# Fitting a nanobody to the PqqA binding protein

A lone tryptophan marks the site studied here on the PqqA binding protein from Pseudomonadota. It lies among hydrophobic side chains where a strand meets helices, with charged residues nearby. The binder is a 119-residue nanobody (VHH). All structures and effects on binding described here are computed predictions, not laboratory measurements.

Target sequence: MHDDSIPTLAPSHRFQWEEAQNCYVLLYPEGMVKLNPSAAEILKHCDGTQTVRAIIAALQQQYPDVDLEGDVHEFLEVAHGNGWLYPQG

Starting nanobody: EVQLVESGGGLVQPGRSLTLSCAASGFTVSDYNMGWYRQAPGKQRELVAAIGPLLTIYADSVKGRFTISRDNAKNSIYLQMNSLRPEDTALYYCARLELVDGKLRPDYWGQGTQVTVSS

The predicted pose of the binder on its target:
Amino acid sequence: MHDDSIPTLAPSHRFQWEEAQNCYVLLYPEGMVKLNPSAAEILKHCDGTQTVRAIIAALQQQYPDVDLEGDVHEFLEVAHGNGWLYPQG
Amino acid sequence: EVQLVESGGGLVQPGRSLTLSCAASGFTVSDYNMGWYRQAPGKQRELVAAIGPLLTIYADSVKGRFTISRDNAKNSIYLQMNSLRPEDTALYYCARLELVDGKLRPDYWGQGTQVTVSS
């Protein structure tokens, strides 16, 4: 997904805290994804208003001692390839 | 040489539990996405669960009943299968996954372990 794309959650997908799992999850008709803390923070920014570039910048500002750019690109590649996120347009 | 060896399959009654194990060699499990697949007679092989550095994925048919886990010290992954149903009957395969064009795709398979759920 290009850095100028605006990732947004696909229809029928829900991002939520799951008390029974003690983690954030992504729920959809074909399955469920448990998210580690890094993936959950990335998905929180995929709200349909921020480019990939802006998401990376925001996360680097929040976590300056951690290189999250690679995690952002990996997560978005998997999420787009599986149809969980799509570029808004 | 990459090798994946599954174990723990068997014949069980509906409602019972089984734990599958997959011992990996030739690579470090914690560096990869790993998955459990299953193939029922006459059906295509399907993803059951996957575990990786960022996420753990479950198919809808098994969520809440099956749990994938990883033990880095033993270089192994596991599938805890609870509340087994006859439709869970299949040959279960361990796989190592690579990210190719945005898809997690198996690049190495084990030989499989049979799970049969029947009275």

Numbering runs sequentially along each chain and follows no antibody scheme. At the start, the binder's CDR2 loop pairs backbone to backbone with target M32, K34 and N36, while CDR3 rests against the target helix bearing E77, V78 and G81. Each step makes one or more swaps in the binder and is compared with the best design so far, called the reference.

## Step 1. Y58→D

Binder Y58, in CDR2, shares a backbone hydrogen bond with target M32 and lies against M32 and K34. With aspartate here, the design is a poorer predicted binder, and the swap is dropped. The model cannot place the variant reliably. A short, charged side chain probably fails to cover the surface that the ring covers.

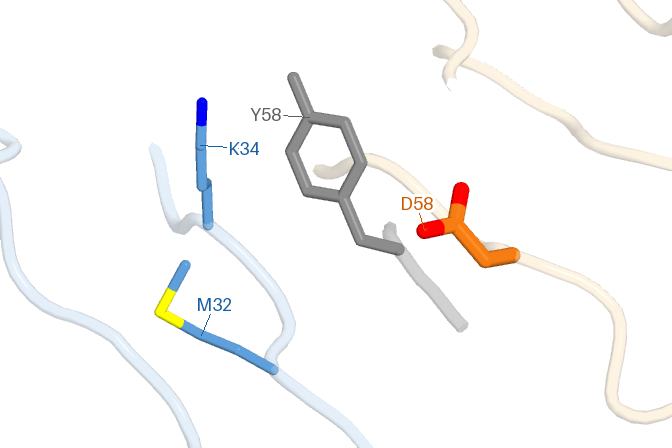
Y58→D beside target M32 and K34, with the old side chain in gray, the new one in orange and target residues in blue. Dashes in these pictures mark polar contacts in a single prediction; some don't hold up in repeat predictions, and the text doesn't count them.

## Step 2. L55→I

Binder L55, in CDR2, nestles against target V33, F75 and W84. Changing it to isoleucine is predicted to be beneficial, and this design becomes the reference. I55 touches the same residues, so the contacts alone do not explain the gain. Isoleucine branches closer to the backbone, which may suit the extended shape of this segment or fit the hydrophobic patch more closely.

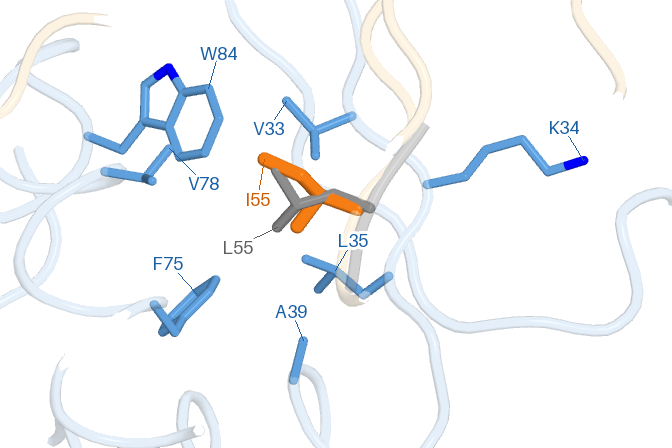
L55→I among target residues including V33, L35, F75 and W84.

## Step 3. L99→H

In CDR3, binder L99 leans on target E77 and V78. Histidine in its place is expected to hurt badly, so leucine stays. No trustworthy arrangement of the complex emerges. A plausible cause is that the flat, polar imidazole is a poor partner for valine and the carbon stem of glutamate.

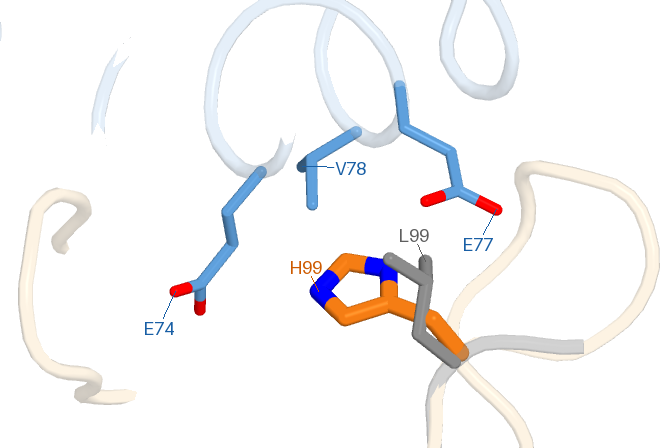
L99→H, laid onto the earlier design's pose, near target E74, E77 and V78.

## Step 4. L104→F

Binder L104, also in CDR3, only grazes target V78. The swap to phenylalanine is predicted to be neutral and is not kept. The larger ring does settle against V78, but the added contact apparently contributes little.

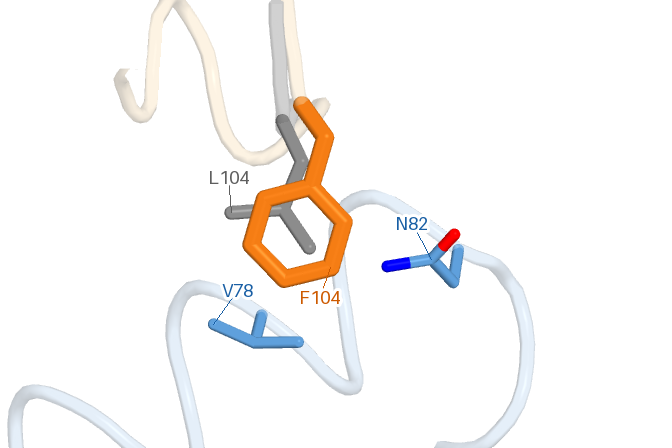
L104→F with target V78 and N82.

## Step 5. G102→W

In the reference, CDR3 residue G102 makes only glancing contact with target E77, V78, G81 and N82. Tryptophan makes the nanobody much less likely to bind, by the model, and is discarded. The variant's placement is too uncertain to describe. The indole may be too bulky beside the helix, or it may distort the loop.

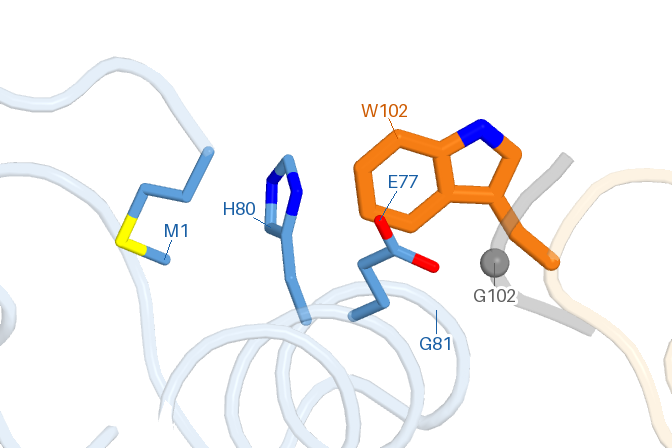
G102→W near target M1, E77, H80 and G81.

## Step 6. T56→E

Binder T56, in CDR2, pairs its backbone with that of target K34. The glutamate variant is a far better predicted binder and takes over as the reference.

E56 keeps the backbone hydrogen bond and adds a salt bridge to the K34 side chain, while neighboring binder I57 loses contact with target V33. The charge pair is the likely source of the gain. Backbone pairing already holds the two residues side by side, so their opposite charges can presumably meet with little rearrangement.

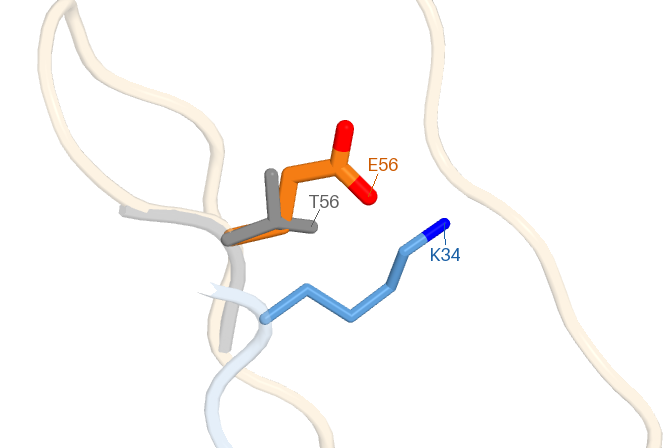
T56→E next to target K34.

## Step 7. G52→L and G102→R

Two binder glycines change together. G52 in CDR2, which has no consistent target contact, becomes leucine, and G102, which skims target E77, V78, G81 and N82, becomes arginine. The pair is expected to help, and both swaps enter the reference.

L52 rests on target V78. R102 lies along target E77, H80 and G81, forming a salt bridge with E77 and a hydrogen bond with H80. Elsewhere, binder N33 gains a hydrogen bond to target E74, and binder I55 and L104 close in on target L35 and V78, respectively. In exchange, binder P53 loses its backbone hydrogen bond to target N36, and binder L54 leaves target E74 and F75. Fuller coverage of the helix probably explains the gain, but neither swap can be credited alone.

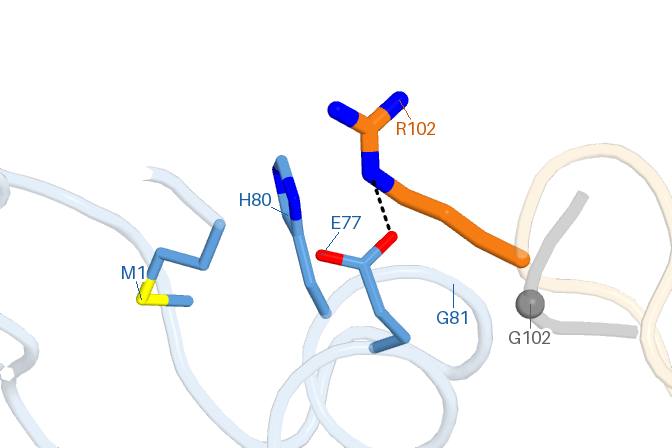
G102→R with target M1, E77, H80 and G81.

## Step 8. R102→W

Binder R102 spans target E77, H80 and G81, with polar bonds to E77 and H80. Replacing it with tryptophan is predicted to be strongly deleterious, and arginine remains. W102 touches only E77, and binder L104 comes away from target V78. Together with step 5, this suggests that a broad, rigid ring cannot follow the helix surface as a flexible chain can.

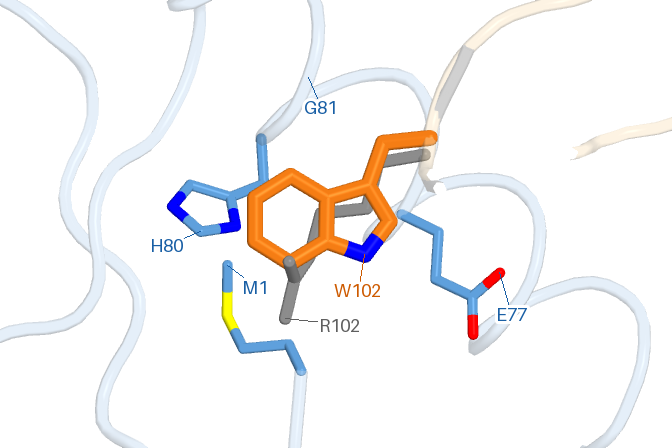
R102→W beside target M1, E77, H80 and G81.

## Step 9. S30→G

Binder S30 sits in CDR1 without a lasting contact to the target. Glycine leaves predicted binding about the same, so the reference stands. G30 is likewise out of reach. Contacts from binder L99 to target E77 and from binder L104 to target V78 disappear, which suggests that they are not critical.

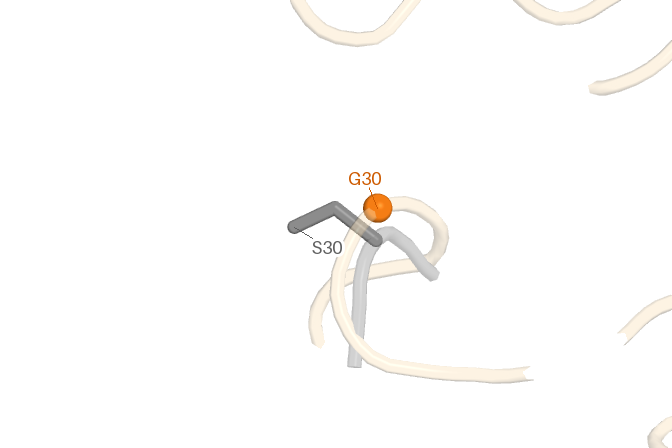
S30→G, with no target residue close enough to be drawn.

## Step 10. I57→W

In CDR2, binder I57 sits against target W84. A tryptophan here is expected to hurt and is not adopted. W57 still touches W84 and even adds a hydrogen bond to target Y28, so the contacts leave the result unexplained. Accommodating the large ring may cost more than the new bond returns.

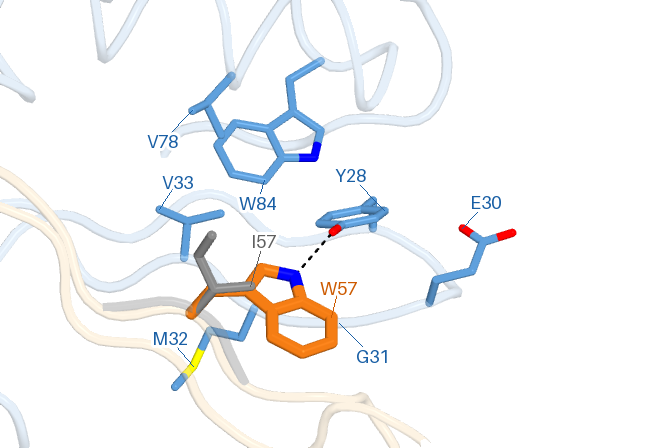
I57→W among target residues including Y28, V33 and W84.

## Step 11. K103→R

Binder K103, in CDR3, forms a hydrogen bond to the backbone of target G81. With arginine, the design is about as likely to bind, by the model, and lysine is retained. R103 finds no steady partner. Binder L99 also leaves target E77, and binder R102 loses its polar bonds to target E77 and H80. These interactions seem to carry little weight.

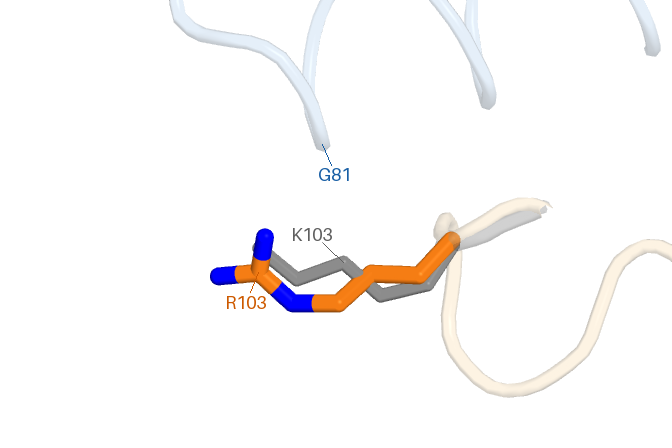
K103→R near target G81.

## Step 12. Y58→L and L99→I

Leucine replaces binder Y58, which covers target M32 and K34, and isoleucine replaces binder L99, which now touches target E74, E77 and V78. The result is a far poorer predicted binder, and neither swap is kept.

L58 preserves the backbone bond to M32 and the contact with K34, but no longer packs against M32. I99 keeps E74 and V78 but loses E77. Binder N33 and L104 lose their contacts with the target helix, while binder K103 settles against target G81. Reduced packing at either swapped position could be responsible, and this step cannot separate them.

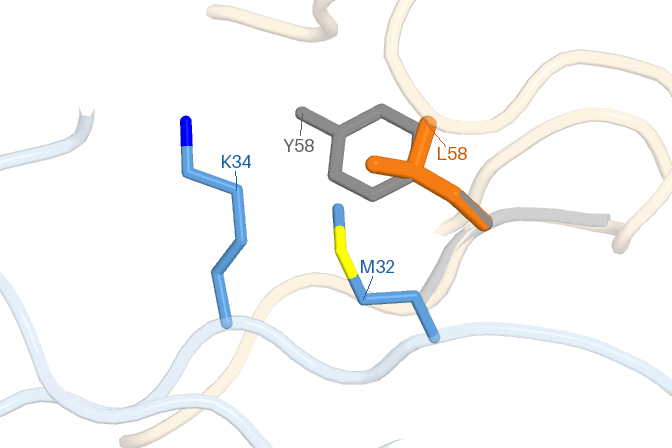
Y58→L with target M32 and K34.

## Step 13. L54→K

Binder L54, in CDR2, pairs with the backbone of target N36 and touches N36 and D71. Lysine is predicted to be deleterious, so the reference is unchanged.

K54 keeps those contacts and adds a hydrogen bond to target S38 and a salt bridge to D71. Binder E56 and I57 also gain packing on the target strand. However, binder N33, L99 and R102 lose interactions with target E74, E77 and H80, respectively. The cause is unclear, although the cost of partly removing a charge from water may outweigh the new bonds.

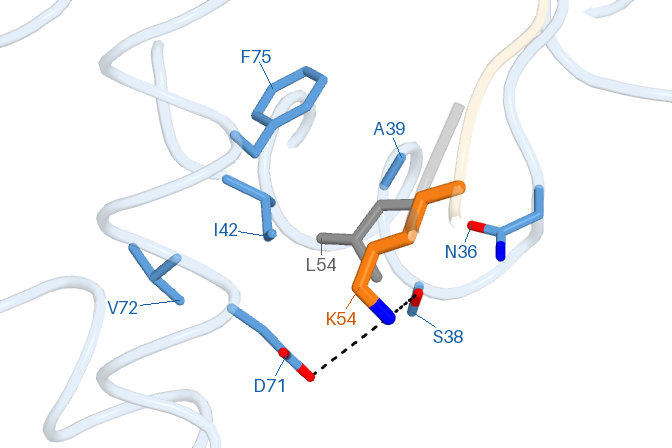
L54→K among target residues including N36, S38, D71 and F75.

## Step 14. Y58→Q

Binder Y58, lying across target M32 and K34, changes to glutamine. By the model, this variant is much less likely to bind, and tyrosine stays. Q58 holds the backbone bond and the contact with M32 but gives up K34, against which binder E56 now packs. Backbone pairing thus appears insufficient. A need for a broad ring covering both target side chains would also fit the aspartate and leucine variants.

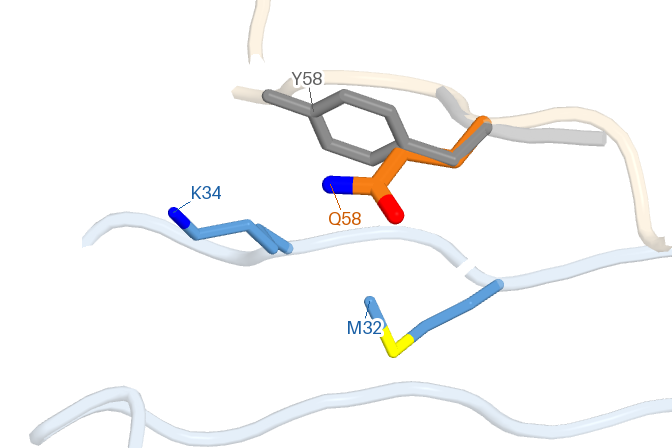
Y58→Q beside target M32 and K34.

## Step 15. R102→K

Binder R102 runs along target E77, H80 and G81, with its salt bridge to E77 and hydrogen bond to H80. Lysine is expected to make little difference, and arginine is carried forward. K102 covers the same residues without either polar bond. A long, flexible, positive side chain therefore seems to matter more than those particular bonds.

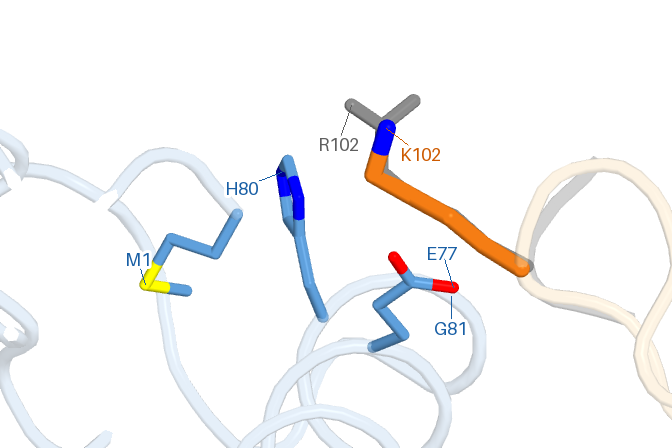
R102→K near target M1, E77, H80 and G81.

## Step 16. I55→L

Binder I55, now surrounded by target V33, L35, F75 and W84, reverts to leucine. The reversal is expected to hurt greatly and is rejected. L55 has the same neighbors, but binder N33 loses its hydrogen bond to target E74, and target E77 loses both its contact with binder L99 and its salt bridge to binder R102. Similar losses are tolerated in step 11, so they are at most a partial explanation. As in step 2, side-chain shape probably matters.

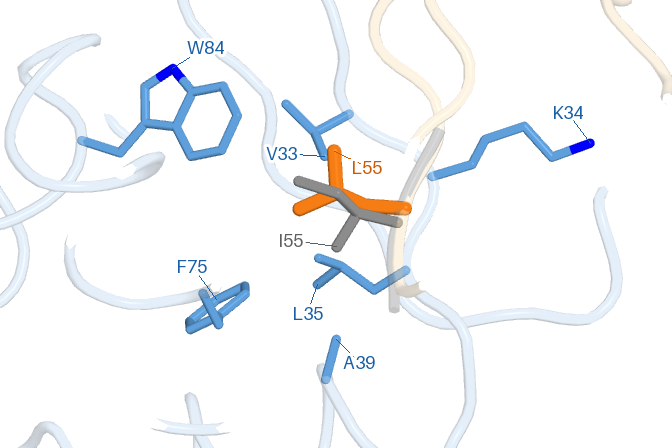
I55→L among target residues including V33, L35, F75 and W84.

## Step 17. L99→H

Histidine again replaces binder L99, which in this reference lies against target E74, E77 and V78. The variant is a poorer predicted binder and is set aside. H99 merely brushes V78. Binder N33 loses its bond to E74, and binder R102 loses both packing and salt bridge with E77. In line with step 3, leucine appears to seat CDR3 on the helix better than a polar ring does.

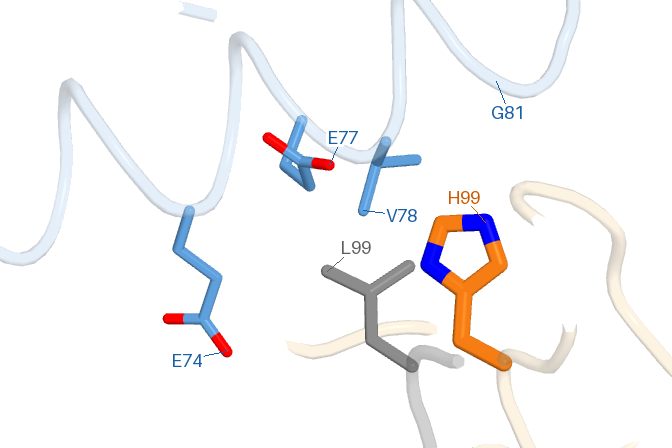
L99→H with target E74, E77, V78 and G81.

## The final design

The best design is the reference established in step 7. It carries G52→L, L55→I, T56→E and G102→R, and it is a far better predicted binder than the start, with a confidently modelled interface.

Final nanobody: EVQLVESGGGLVQPGRSLTLSCAASGFTVSDYNMGWYRQAPGKQRELVAAILPLIEIYADSVKGRFTISRDNAKNSIYLQMNSLRPEDTALYYCARLELVDRKLRPDYWGQGTQVTVSS

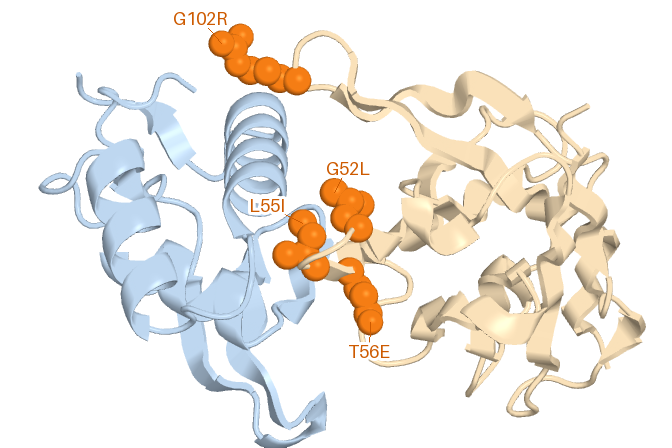
The whole final complex, with the target in pale blue, the binder in pale orange and side chains that differ from the start as orange spheres.

## What this target wants

The predictions favor a binder whose CDR2 backbone pairs with target M32, K34 and N36. Along that segment, they favor isoleucine at binder position 55 against the hydrophobic patch around target W84, glutamate at 56 opposite target K34, and tyrosine at 58 across target M32 and K34. Medium-sized aliphatic side chains suit binder positions 54 and 57.

Against the target helix, the model prefers leucine at binder position 99 and accepts arginine or lysine at 102. Binder L52 adds packing on target V78, although its predicted benefit is seen only together with R102.

The predictions argue against tryptophan at binder positions 57 and 102, histidine at 99, lysine at 54, leucine at 55 and loss of the ring at 58. An added hydrogen bond or salt bridge does not by itself improve predicted binding, and the side chain that carries it apparently must also fit its surroundings.